A Nanobody Against a LacI/PurR Family Regulator

The target is a DNA-binding transcriptional regulator of the LacI/PurR family from Spirosomataceae, possibly a single domain of the full protein.

Target sequence: MKKSNKILLVFNRINDFKNEIYNGFLNVIDGSAIVDLYIHQINNQHTRHFDEVIREKISYYDHFVIMLHANQIHEDILRTVNSIPKEKLVVLDKKNEFIRGDYACVYQDFENDIYGALLSSKPLLEKYNTLNLLIPERYFYSLGITEGLIRFCKEHGFGYNIHHSVEEGLLKSKEAYIVLSEVFLAEILKGCMRDNLTVGKDIGIISYNETPLKEVLSGGITVVTTDHAQLGKSAAELILKGKREHIRNPFVLIQRKSL

Starting nanobody, numbered sequentially along the chain: QVQLVESGGGLVQAGGSLRLSCAASGRTFSRYPMAWFRQAPGKEREFVAAVSRKGVTIYADSVKGRFTISRDNAKNTVFLQMNSLKPEDTAVYYCAALSYDTQSLIPEGVAYWGQGTQVTVSS

The predicted pose of the binder on its target:
């Protein structure tokens, strides 16, 4: 007789992308394990509470699936994660160099993902001389995205700029804009209307992450995106197979009219 | 554990230059992305510049073109060259080690802070 696994999923919050991850996970588990979801703000104000909760649960759960999505990754949080027996630990989405040992991980390779997406779409980019990355100051995004963009531009002869706001004079013909938020997407589109710039002809737009609205907005917005459901599916598969590997999640460019 | 000590602050006239240094103690300095933040009186601490472990640099829009961040892993040191200084640059400047390779360069993402060094730009 097989003992049922008990799995704790630890997220900082729920949103549409995390619902996709969660559902992908449950689809593979398909009732073969008890799955509990624990929402905890992973921040430095509650590091002691996080540690106490994890320690309390160590003997009950067979696996801890932890998504390190936080505005702050304090060393005390990392210490707690490192205290989890490695045969029980699954790290999801963001890889962290300070987590030690032979643990399971399904991760986004932010630098190589954006580099590869830009490379595969290079013929579409040839009509643009400069790639502009728009990054919100207060939102969580990997430095790898910036590193991959810069490496691509240096190796393939594109200019590049990194911006944290949409200011007057930002939009220039023959340039492409990679936006990391829907607020920036809206601001760029408004700017195109104001400056009489044709999206996909005068300027290029690539939006990070997929949503249904981007498929139809302005005739379709080109996106680059990880497969959020696959993150969850791969994590569940590692648990069911008893494997402790690091798996790079798929990442794709979906071409639409904005590029 | 990493300890960070800033130096090079001081009083300078508008249009002048300063070079800030941040000496890091502790092992594995090369494993941290490093950054400078600043805090003016009555304002929130704000991002100024960052340098990744691979040497990739990022700047706040307000300092782009005027400030240059660099790191010397052999000396466990991070630098901030500040040119064309403005009175608006007056602040306490903090060296920071990031526990995570993140674009979200807000104070909550910092693993270790320095004590800060005052920069005052007179008009």
């Amino acid at each position: 007789m097989k003992k049922s696994n008990k799995i704790l999923l630890v997220f900082n919050r729920i949103n549409d992308f995390k619902n996709e991850i969660y559902n992908g996970f449950l689809n593979v588990i398909d009732g073969s394990a008890i799955v509990d979801l624990y929402i905890h703000q992973i921040n430095n104000q509650h590091t002691r509470h996080f540690d106490e909760v994890i320690r309390e649960k160590i003997s009950y759960y067979d696996h801890f699936v932890i998504m390190l999505h936080a505005n702050q990754i304090h060393e005390d949080i990392l210490r707690t994660v490192n205290s989890i027996p490695k045969e029980k630990l699954v790290v999801l989405d963001k890889k962290n160099e300070f987590i030690r040992g032979d643990y399971a991980c399904v991760y986004q390779d932010f630098e190589n993902d954006i580099y590869g997406a830009l490379l595969s779409s290079k013929p579409l980019l040839e009509k643009y001389n400069t790639l502009n990355l728009l990054i919100p100051e207060r939102y969580f995004y990997s430095l790898g995205i910036t590193e991959g963009l810069i490496r691509f531009c240096k190796e393939h002869g594109f200019g590049y700029n990194i911006h944290h706001s949409v200011e007057e004079g930002l939009l220039k013909s023959k340039e492409a804009y990679i936006v990391l938020s829907e607020v920036f997407l809206a601001e760029i589109l408004k700017g195109c209307m104001r400056d009489n710039l044709t999206v996909g002809k005068d300027i290029g737009i690539i939006s990070y992450n997929e949503t249904p609205l981007k498929e139809v907005l302005s005739g379709g917005i080109t996106v680059v995106t990880t497969d959020h459901a696959q993150l969850g599916k791969s994590a569940a598969e590692l648990i069911l197979k008893g494997k402790r590997e690091h798996i790079r999640n798929p990442f794709v460019l979906i071409q639409r009219k904005s590029l | 554990q990493v300890q960070l000590v800033e130096s090079g602050g001081g009083l300078v006239q508008a249009g002048g230059s300063l070079r800030l240094s941040c000496a890091a103690s502790g092992r594995t300095f090369s494993r941290y992305p490093m950054a400078w933040f600043r805090q003016a009186p009555g304002k929130e601490r704000e991002f100024v510049a960052a340098v990744s472990r691979k040497g990739v640099t990022i700047y706040a829009d307000s300092v782009k073109g005027r400030f240059t961040i660099s790191r010397d892993n052999a000396k466990n040191t991070v630098f901030l060259q500040m040119n064309s200084l403005k009175p608006e640059d007056t602040a306490v400047y903090y060296c920071a080690a990031l526990s995570y390779d993140t674009q979200s360069l807000i104070p909550e993402g910092v693993a270790y802070w320095g004590q800060g060094t005052q920069v005052t730009v007179s008009s």

All structures and binding effects described here are predicted by computation rather than measured in the laboratory.

The first mutant changes proline 33 to isoleucine, glutamine 103 to phenylalanine and glycine 109 to isoleucine, and its predicted binding rises sharply relative to the starting design. In the binder's CDR1, Pro33 only grazes the target's Leu143, whereas Ile33 packs against it. In CDR3, Gln103 donates or accepts hydrogen bonds at the target's Thr146 and the backbone of Ser142. Phe103 gives these up, but keeps a backbone hydrogen bond with Tyr141 and lies against Tyr141 and Leu143. Ile109, also in CDR3, trades the glycine's backbone bond with the target's Asn71 for packing on Phe140. All three substitutions place nonpolar side chains on nonpolar target residues, a plausible source of the gain, although this mutant alone cannot apportion the credit. It becomes the baseline, the best design so far, on which further substitutions are made.

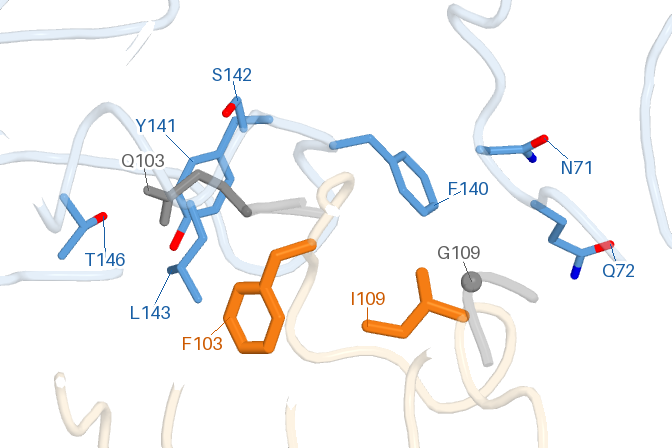
Glutamine 103 to phenylalanine and glycine 109 to isoleucine near the target's Asn71, Phe140, Tyr141 and Leu143, with old side chains in gray, new ones in orange and target residues in blue. In every panel, a dashed line is a polar contact in that particular model; the text counts only contacts that most of the models share.

With leucine 105 changed to isoleucine in CDR3, the nanobody is predicted to be a much weaker binder than the baseline. Leu105 packs on the target's Glu137 and His164 and shares a backbone hydrogen bond with Glu137, while Ile105 holds no stable contact. The binder's Phe103 also leaves its packing on Tyr141 for Ile135, Ile162 and His164. Isoleucine branches one carbon closer to the main chain than leucine, which may disturb how this stretch of loop lies on the target. Leucine stays.

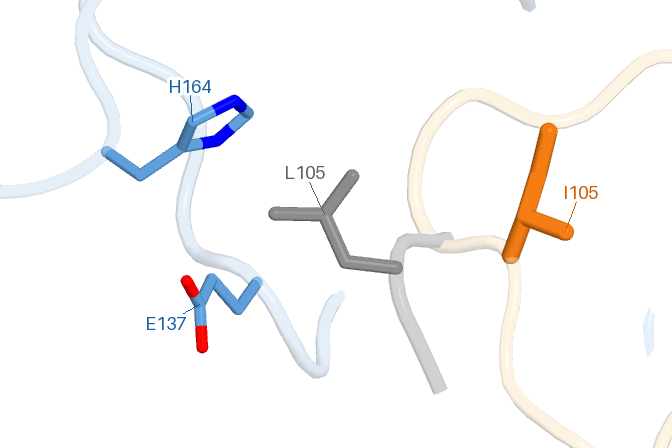
Leucine 105 to isoleucine, with the target's Glu137 and His164.

Changing threonine 102 to glutamine, serine 104 to lysine and tyrosine 112 to serine, all in CDR3, is very harmful to modelled binding. Gln102 packs on the target's Ala70, Lys94 and Tyr141 but lacks the threonine's hydrogen bond to Lys94. Lys104 still touches Phe140, yet loses the serine's bonds to the backbone of the target's Glu137 and Tyr139. Ser112 no longer reaches Glu75, and the whole binder shifts position. Short hydroxyl side chains may be what lets the loop sit close to the target, but no one substitution can be blamed, and none is kept.

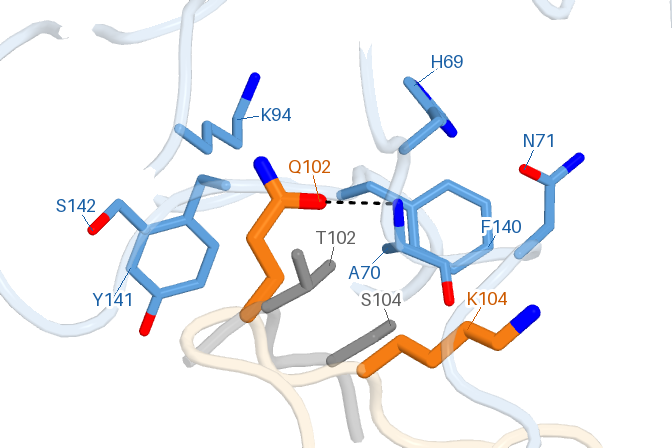
Threonine 102 to glutamine and serine 104 to lysine, with target residues including Ala70, Lys94, Phe140 and Tyr141.

If the binder takes on a change of lysine 54 to arginine in CDR2, its engagement with the target will likely be severely impaired. Both residues form a salt bridge with the target's Glu111, and arginine adds packing on Glu147. Elsewhere, however, the binder's Ser52 and Asp101 lose their contacts with Leu143, and its Thr102 loses the bond to Lys94. The bulkier guanidinium group perhaps keeps the charge pair at the price of unseating the neighboring loops. Lysine is retained.

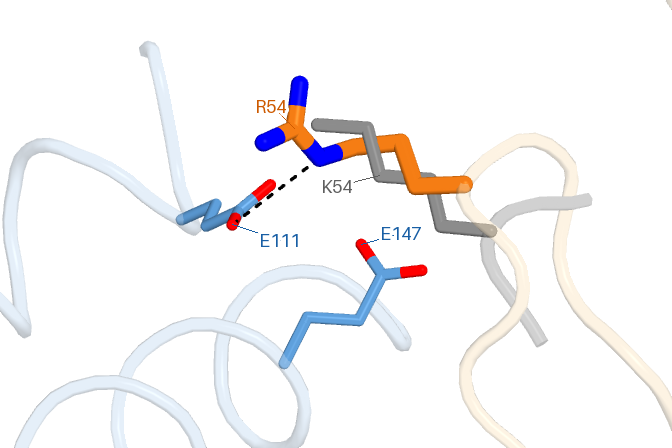
Lysine 54 to arginine, with the target's Glu111 and Glu147.

The next substitution is isoleucine 33 to methionine, and predicted binding worsens greatly. Met33 packs on the target's Leu143 just as Ile33 does, so the direct contact does not explain the loss. The visible differences are indirect: the binder's Asp101 comes near the like-charged Glu147 of the target, and its Ser104 loses a bond to the backbone of Glu137. A compact, branched side chain may support the surrounding loops better than a long, flexible one. The baseline keeps isoleucine.

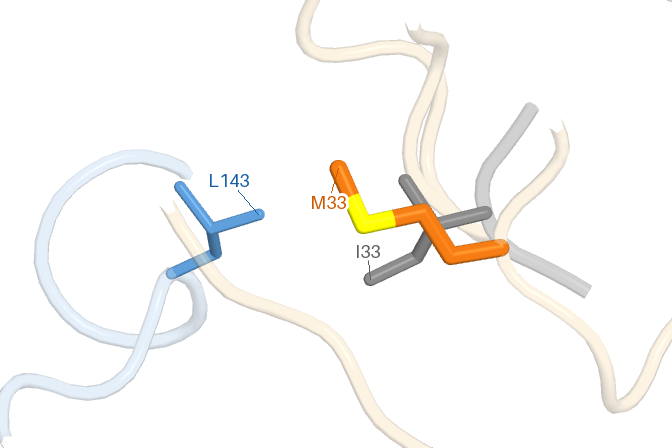
Isoleucine 33 to methionine, with the target's Leu143.

The mutant carrying tyrosine 112 to arginine is computed to bind about as well as the baseline. At this end of CDR3, a hydrogen bond to the target's Glu75 becomes a salt bridge, while the binder's Thr102 loses its bond to Lys94. A salt bridge exposed to water often gains little over a neutral hydrogen bond, which may be the case here. The substitution is not carried forward.

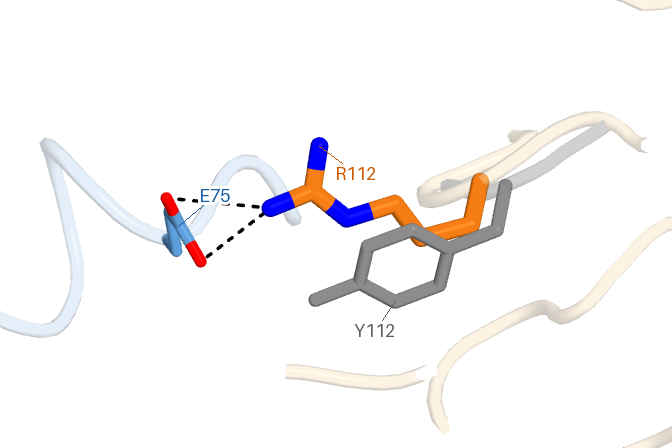
Tyrosine 112 to arginine, with the target's Glu75.

When tyrosine 32 becomes histidine in CDR1, modelled binding moves upward. Neither residue makes a lasting contact with the target in this setting, so the contacts offer no explanation. An effect on the shape of CDR1, next to the binder's Ile33, is possible but conjectural. His32 joins the baseline.

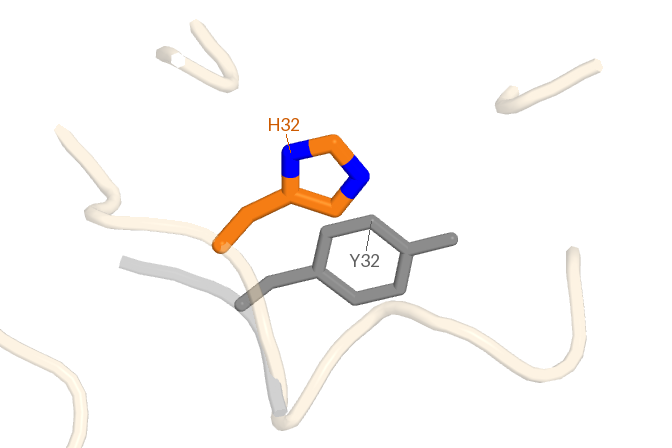
Tyrosine 32 to histidine, with no target residue close enough to be drawn.

A nanobody with serine 52 to threonine, phenylalanine 103 to isoleucine and leucine 105 to tyrosine is a far weaker predicted binder. No reliable complex emerges, so the new contacts cannot be described. In the baseline, Ser52 of CDR2 packs on the target's Leu143 and hydrogen bonds to Glu147, while Phe103 and Leu105 pair their backbones with Tyr141 and Glu137. Added branching or bulk at any of these sites could spoil the fit, and the effects cannot be separated. All three substitutions are discarded.

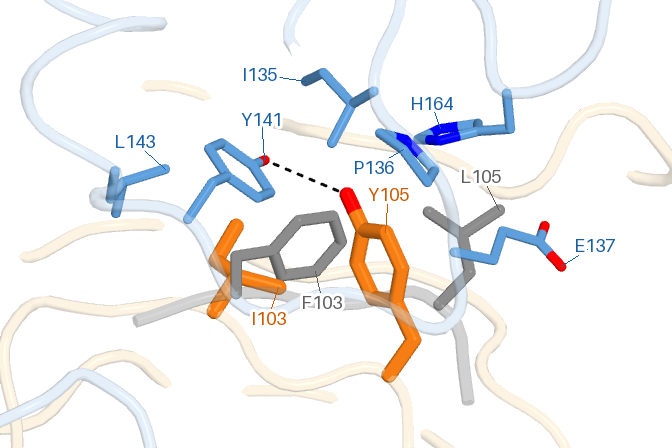
Leucine 105 to tyrosine and phenylalanine 103 to isoleucine, with target residues including Glu137, Tyr141, Leu143 and His164.

For predicted binding, changing threonine 102 to leucine is harmful. Thr102 packs on the target's Phe140 and hydrogen bonds to Lys94. Leu102 spreads over Asn71, Lys94, Phe140 and Tyr141, but has no hydroxyl to offer the lysine. As with the earlier glutamine, a larger residue touches more of the target without the hydrogen bond, suggesting that this site suits a small polar side chain. Threonine remains.

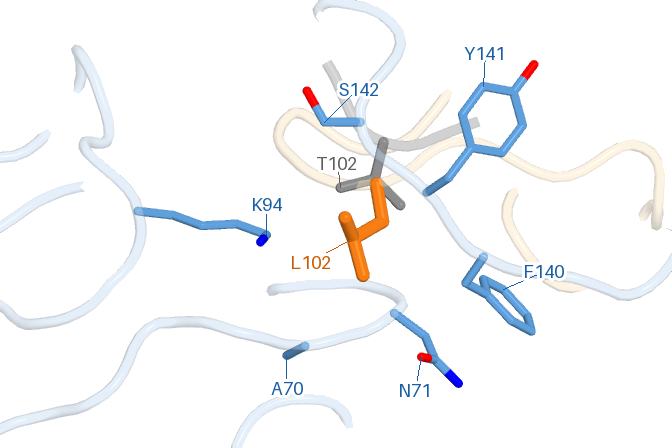
Threonine 102 to leucine, with target residues including Asn71, Lys94, Phe140 and Tyr141.

Should aspartate 101 in CDR3 become glutamine, engagement with the target is expected to be preserved. Asp101 forms a salt bridge with the target's Lys94 and a backbone hydrogen bond with Leu143. Gln101 instead bonds to Asn96 and the backbone of Lys95, and the binder's Tyr100 picks up contacts with Glu97. One polar network appears to compensate for the other, so the negative charge seems dispensable. With no gain, the baseline keeps aspartate.

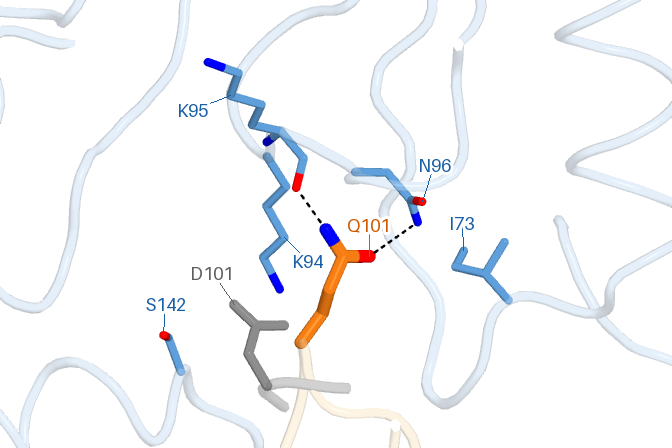
Aspartate 101 to glutamine, with target residues including Lys94, Lys95 and Asn96.

Another substitution returns phenylalanine 103 to glutamine, and computed binding falls steeply. Gln103 recovers its hydrogen bonds to the target's Thr146 and the backbone of Ser142, and touches more residues than the ring does. Yet the binder's Ser52 and Asp101 lose their contacts with Leu143, and its Arg53 loses a salt bridge with Glu97. This reversal isolates one substitution from the first mutant and shows that Phe103 matters to the prediction in its own right. An aromatic ring probably covers Tyr141 and Leu143 more profitably than an amide, which must shed water to be buried. Phenylalanine stays.

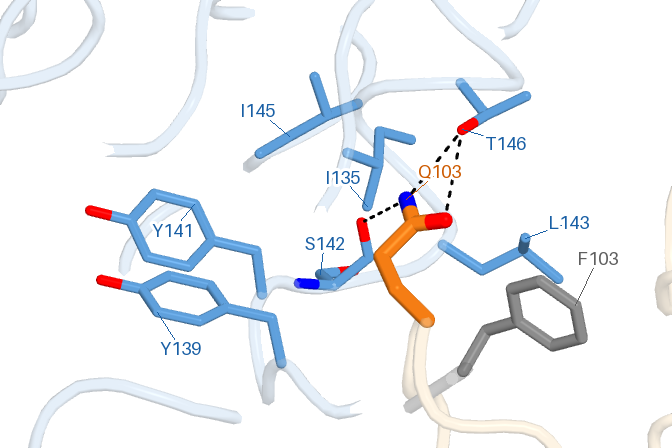
Phenylalanine 103 to glutamine, with target residues including Tyr141, Ser142, Leu143 and Thr146.

Built from the baseline, the serine 52 to tyrosine mutant is much the weaker binder in the model. It finds no dependable position on the target. Ser52 lies directly against the target's Leu143 and Glu147, where there is probably no room for a phenol ring. The earlier mutant containing Thr52 is consistent with a tight site, though it carries other changes too. Serine is kept.

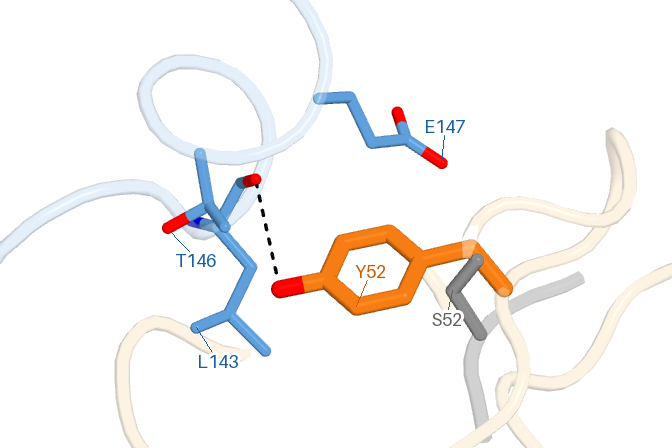
Serine 52 to tyrosine, with the target's Leu143, Thr146 and Glu147.

With serine 99 changed to glycine in CDR3, predicted binding goes up. Ser99 only brushes the target's Gln72, and Gly99 has no persistent contact, so no new interaction at this position accounts for the gain. Glycine allows backbone angles that other residues disfavor and might let the loop settle more comfortably. Gly99 enters the baseline.

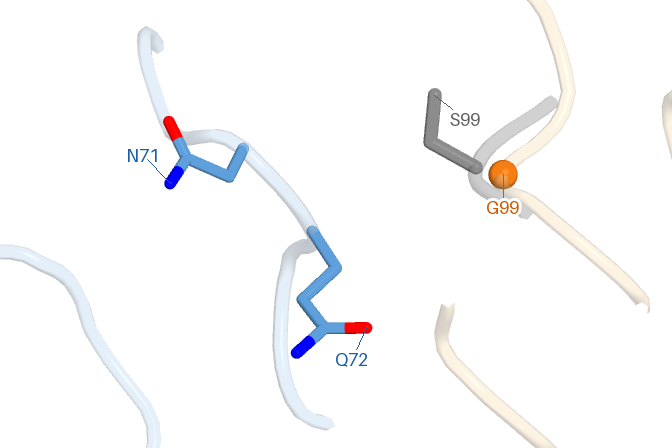
Serine 99 to glycine, with the target's Asn71 and Gln72.

The binder with glutamate 108 to arginine, also in CDR3, is predicted to be far weaker than the baseline. Glu108 makes only glancing contact with the target's Gln72 and Phe140, while Arg108 packs on Phe140. Nothing in these contacts explains so large a loss. The charge reversal may affect the loop's own conformation or its attraction to the target at longer range. Glutamate is retained.

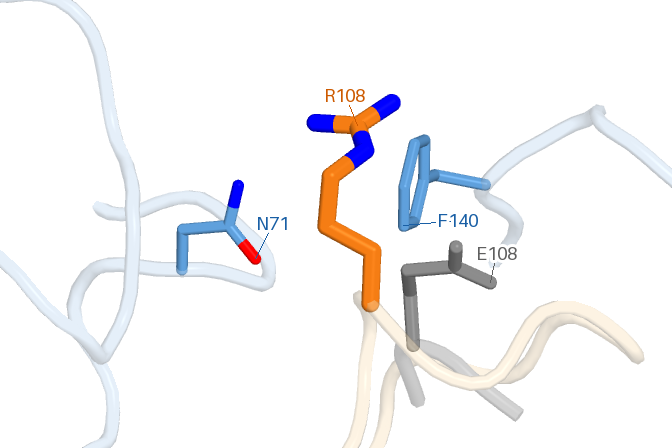
Glutamate 108 to arginine, with the target's Asn71 and Phe140.

Together, tyrosine 100 to glutamine, phenylalanine 103 to tyrosine and isoleucine 106 to asparagine are detrimental to modelled binding. Tyr100 packs on the target's Phe98, whereas Gln100 turns to Asn96 and Glu97 and bonds to the backbone of Lys95 and Glu97. Tyr103 repeats the contacts of phenylalanine. Asn106 keeps the isoleucine's contacts with the target's Arg138 and Phe140 and adds a hydrogen bond to Arg138, but the binder's Ser104 loses its bond to Glu137. The new polar contacts may not repay the loss of nonpolar surface, although the individual contributions are unknown. None of these CDR3 substitutions is adopted.

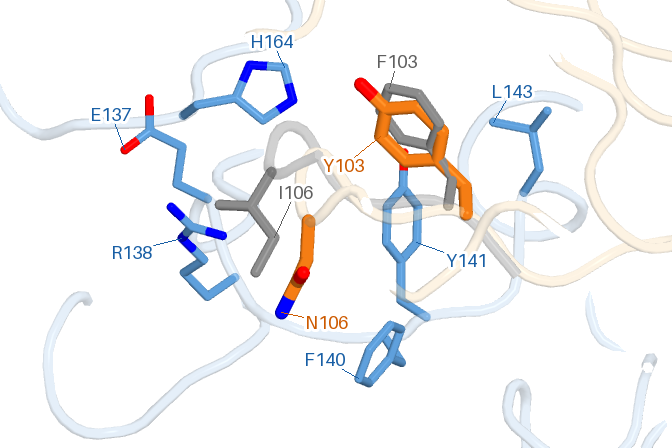
Phenylalanine 103 to tyrosine and isoleucine 106 to asparagine, with target residues including Arg138, Phe140, Tyr141 and Leu143.

The best design overall carries His32, Ile33, Gly99, Phe103 and Ile109. It is predicted to bind far better than the starting nanobody, and its interface is modelled with confidence.

Final sequence: QVQLVESGGGLVQAGGSLRLSCAASGRTFSRHIMAWFRQAPGKEREFVAAVSRKGVTIYADSVKGRFTISRDNAKNTVFLQMNSLKPEDTAVYYCAALGYDTFSLIPEIVAYWGQGTQVTVSS

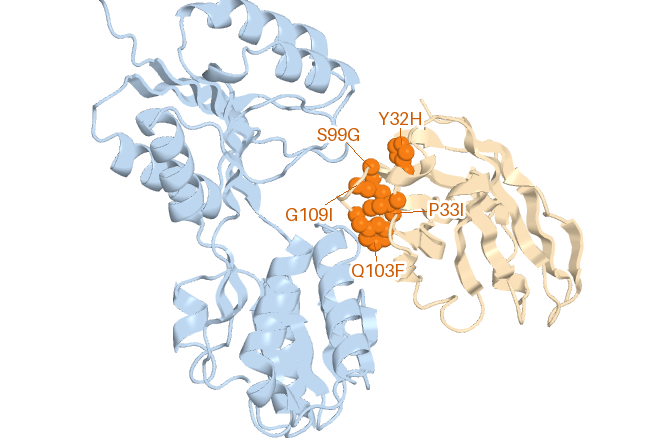
The final complex, with the target in pale blue, the binder in pale orange and the side chains that differ from the start as orange spheres.

The predictions favor a binder that covers the target's Phe140, Tyr141 and Leu143 with nonpolar side chains while laying the CDR3 backbone along the target from Glu137 to Leu143. On the binder, this means phenylalanine at 103, isoleucine at 33 and leucine at 105. Isoleucines at 106 and 109 also cover Phe140, and Tyr100 meets Phe98, though none of these three is tested alone. Small hydroxyl residues suit the close approaches, with the binder's Ser52 facing Glu147, Thr102 facing Lys94 and Ser104 facing the target's backbone. Positive charges complete the interface, as the binder's Lys54 pairs with Glu111 and its Arg31 and Arg53 pair with Glu97. Histidine at 32, glycine at 99 and glutamate over arginine at 108 are favored for reasons the contacts do not reveal, while positions 101 and 112 each accept an alternative polar residue.

The predictions disfavor bulk at binder positions 52 and 102, glutamine at 103, and even the seemingly conservative exchanges to methionine at 33, arginine at 54 and isoleucine at 105. On this target, they reward side chains that fit closely over those that merely add contacts.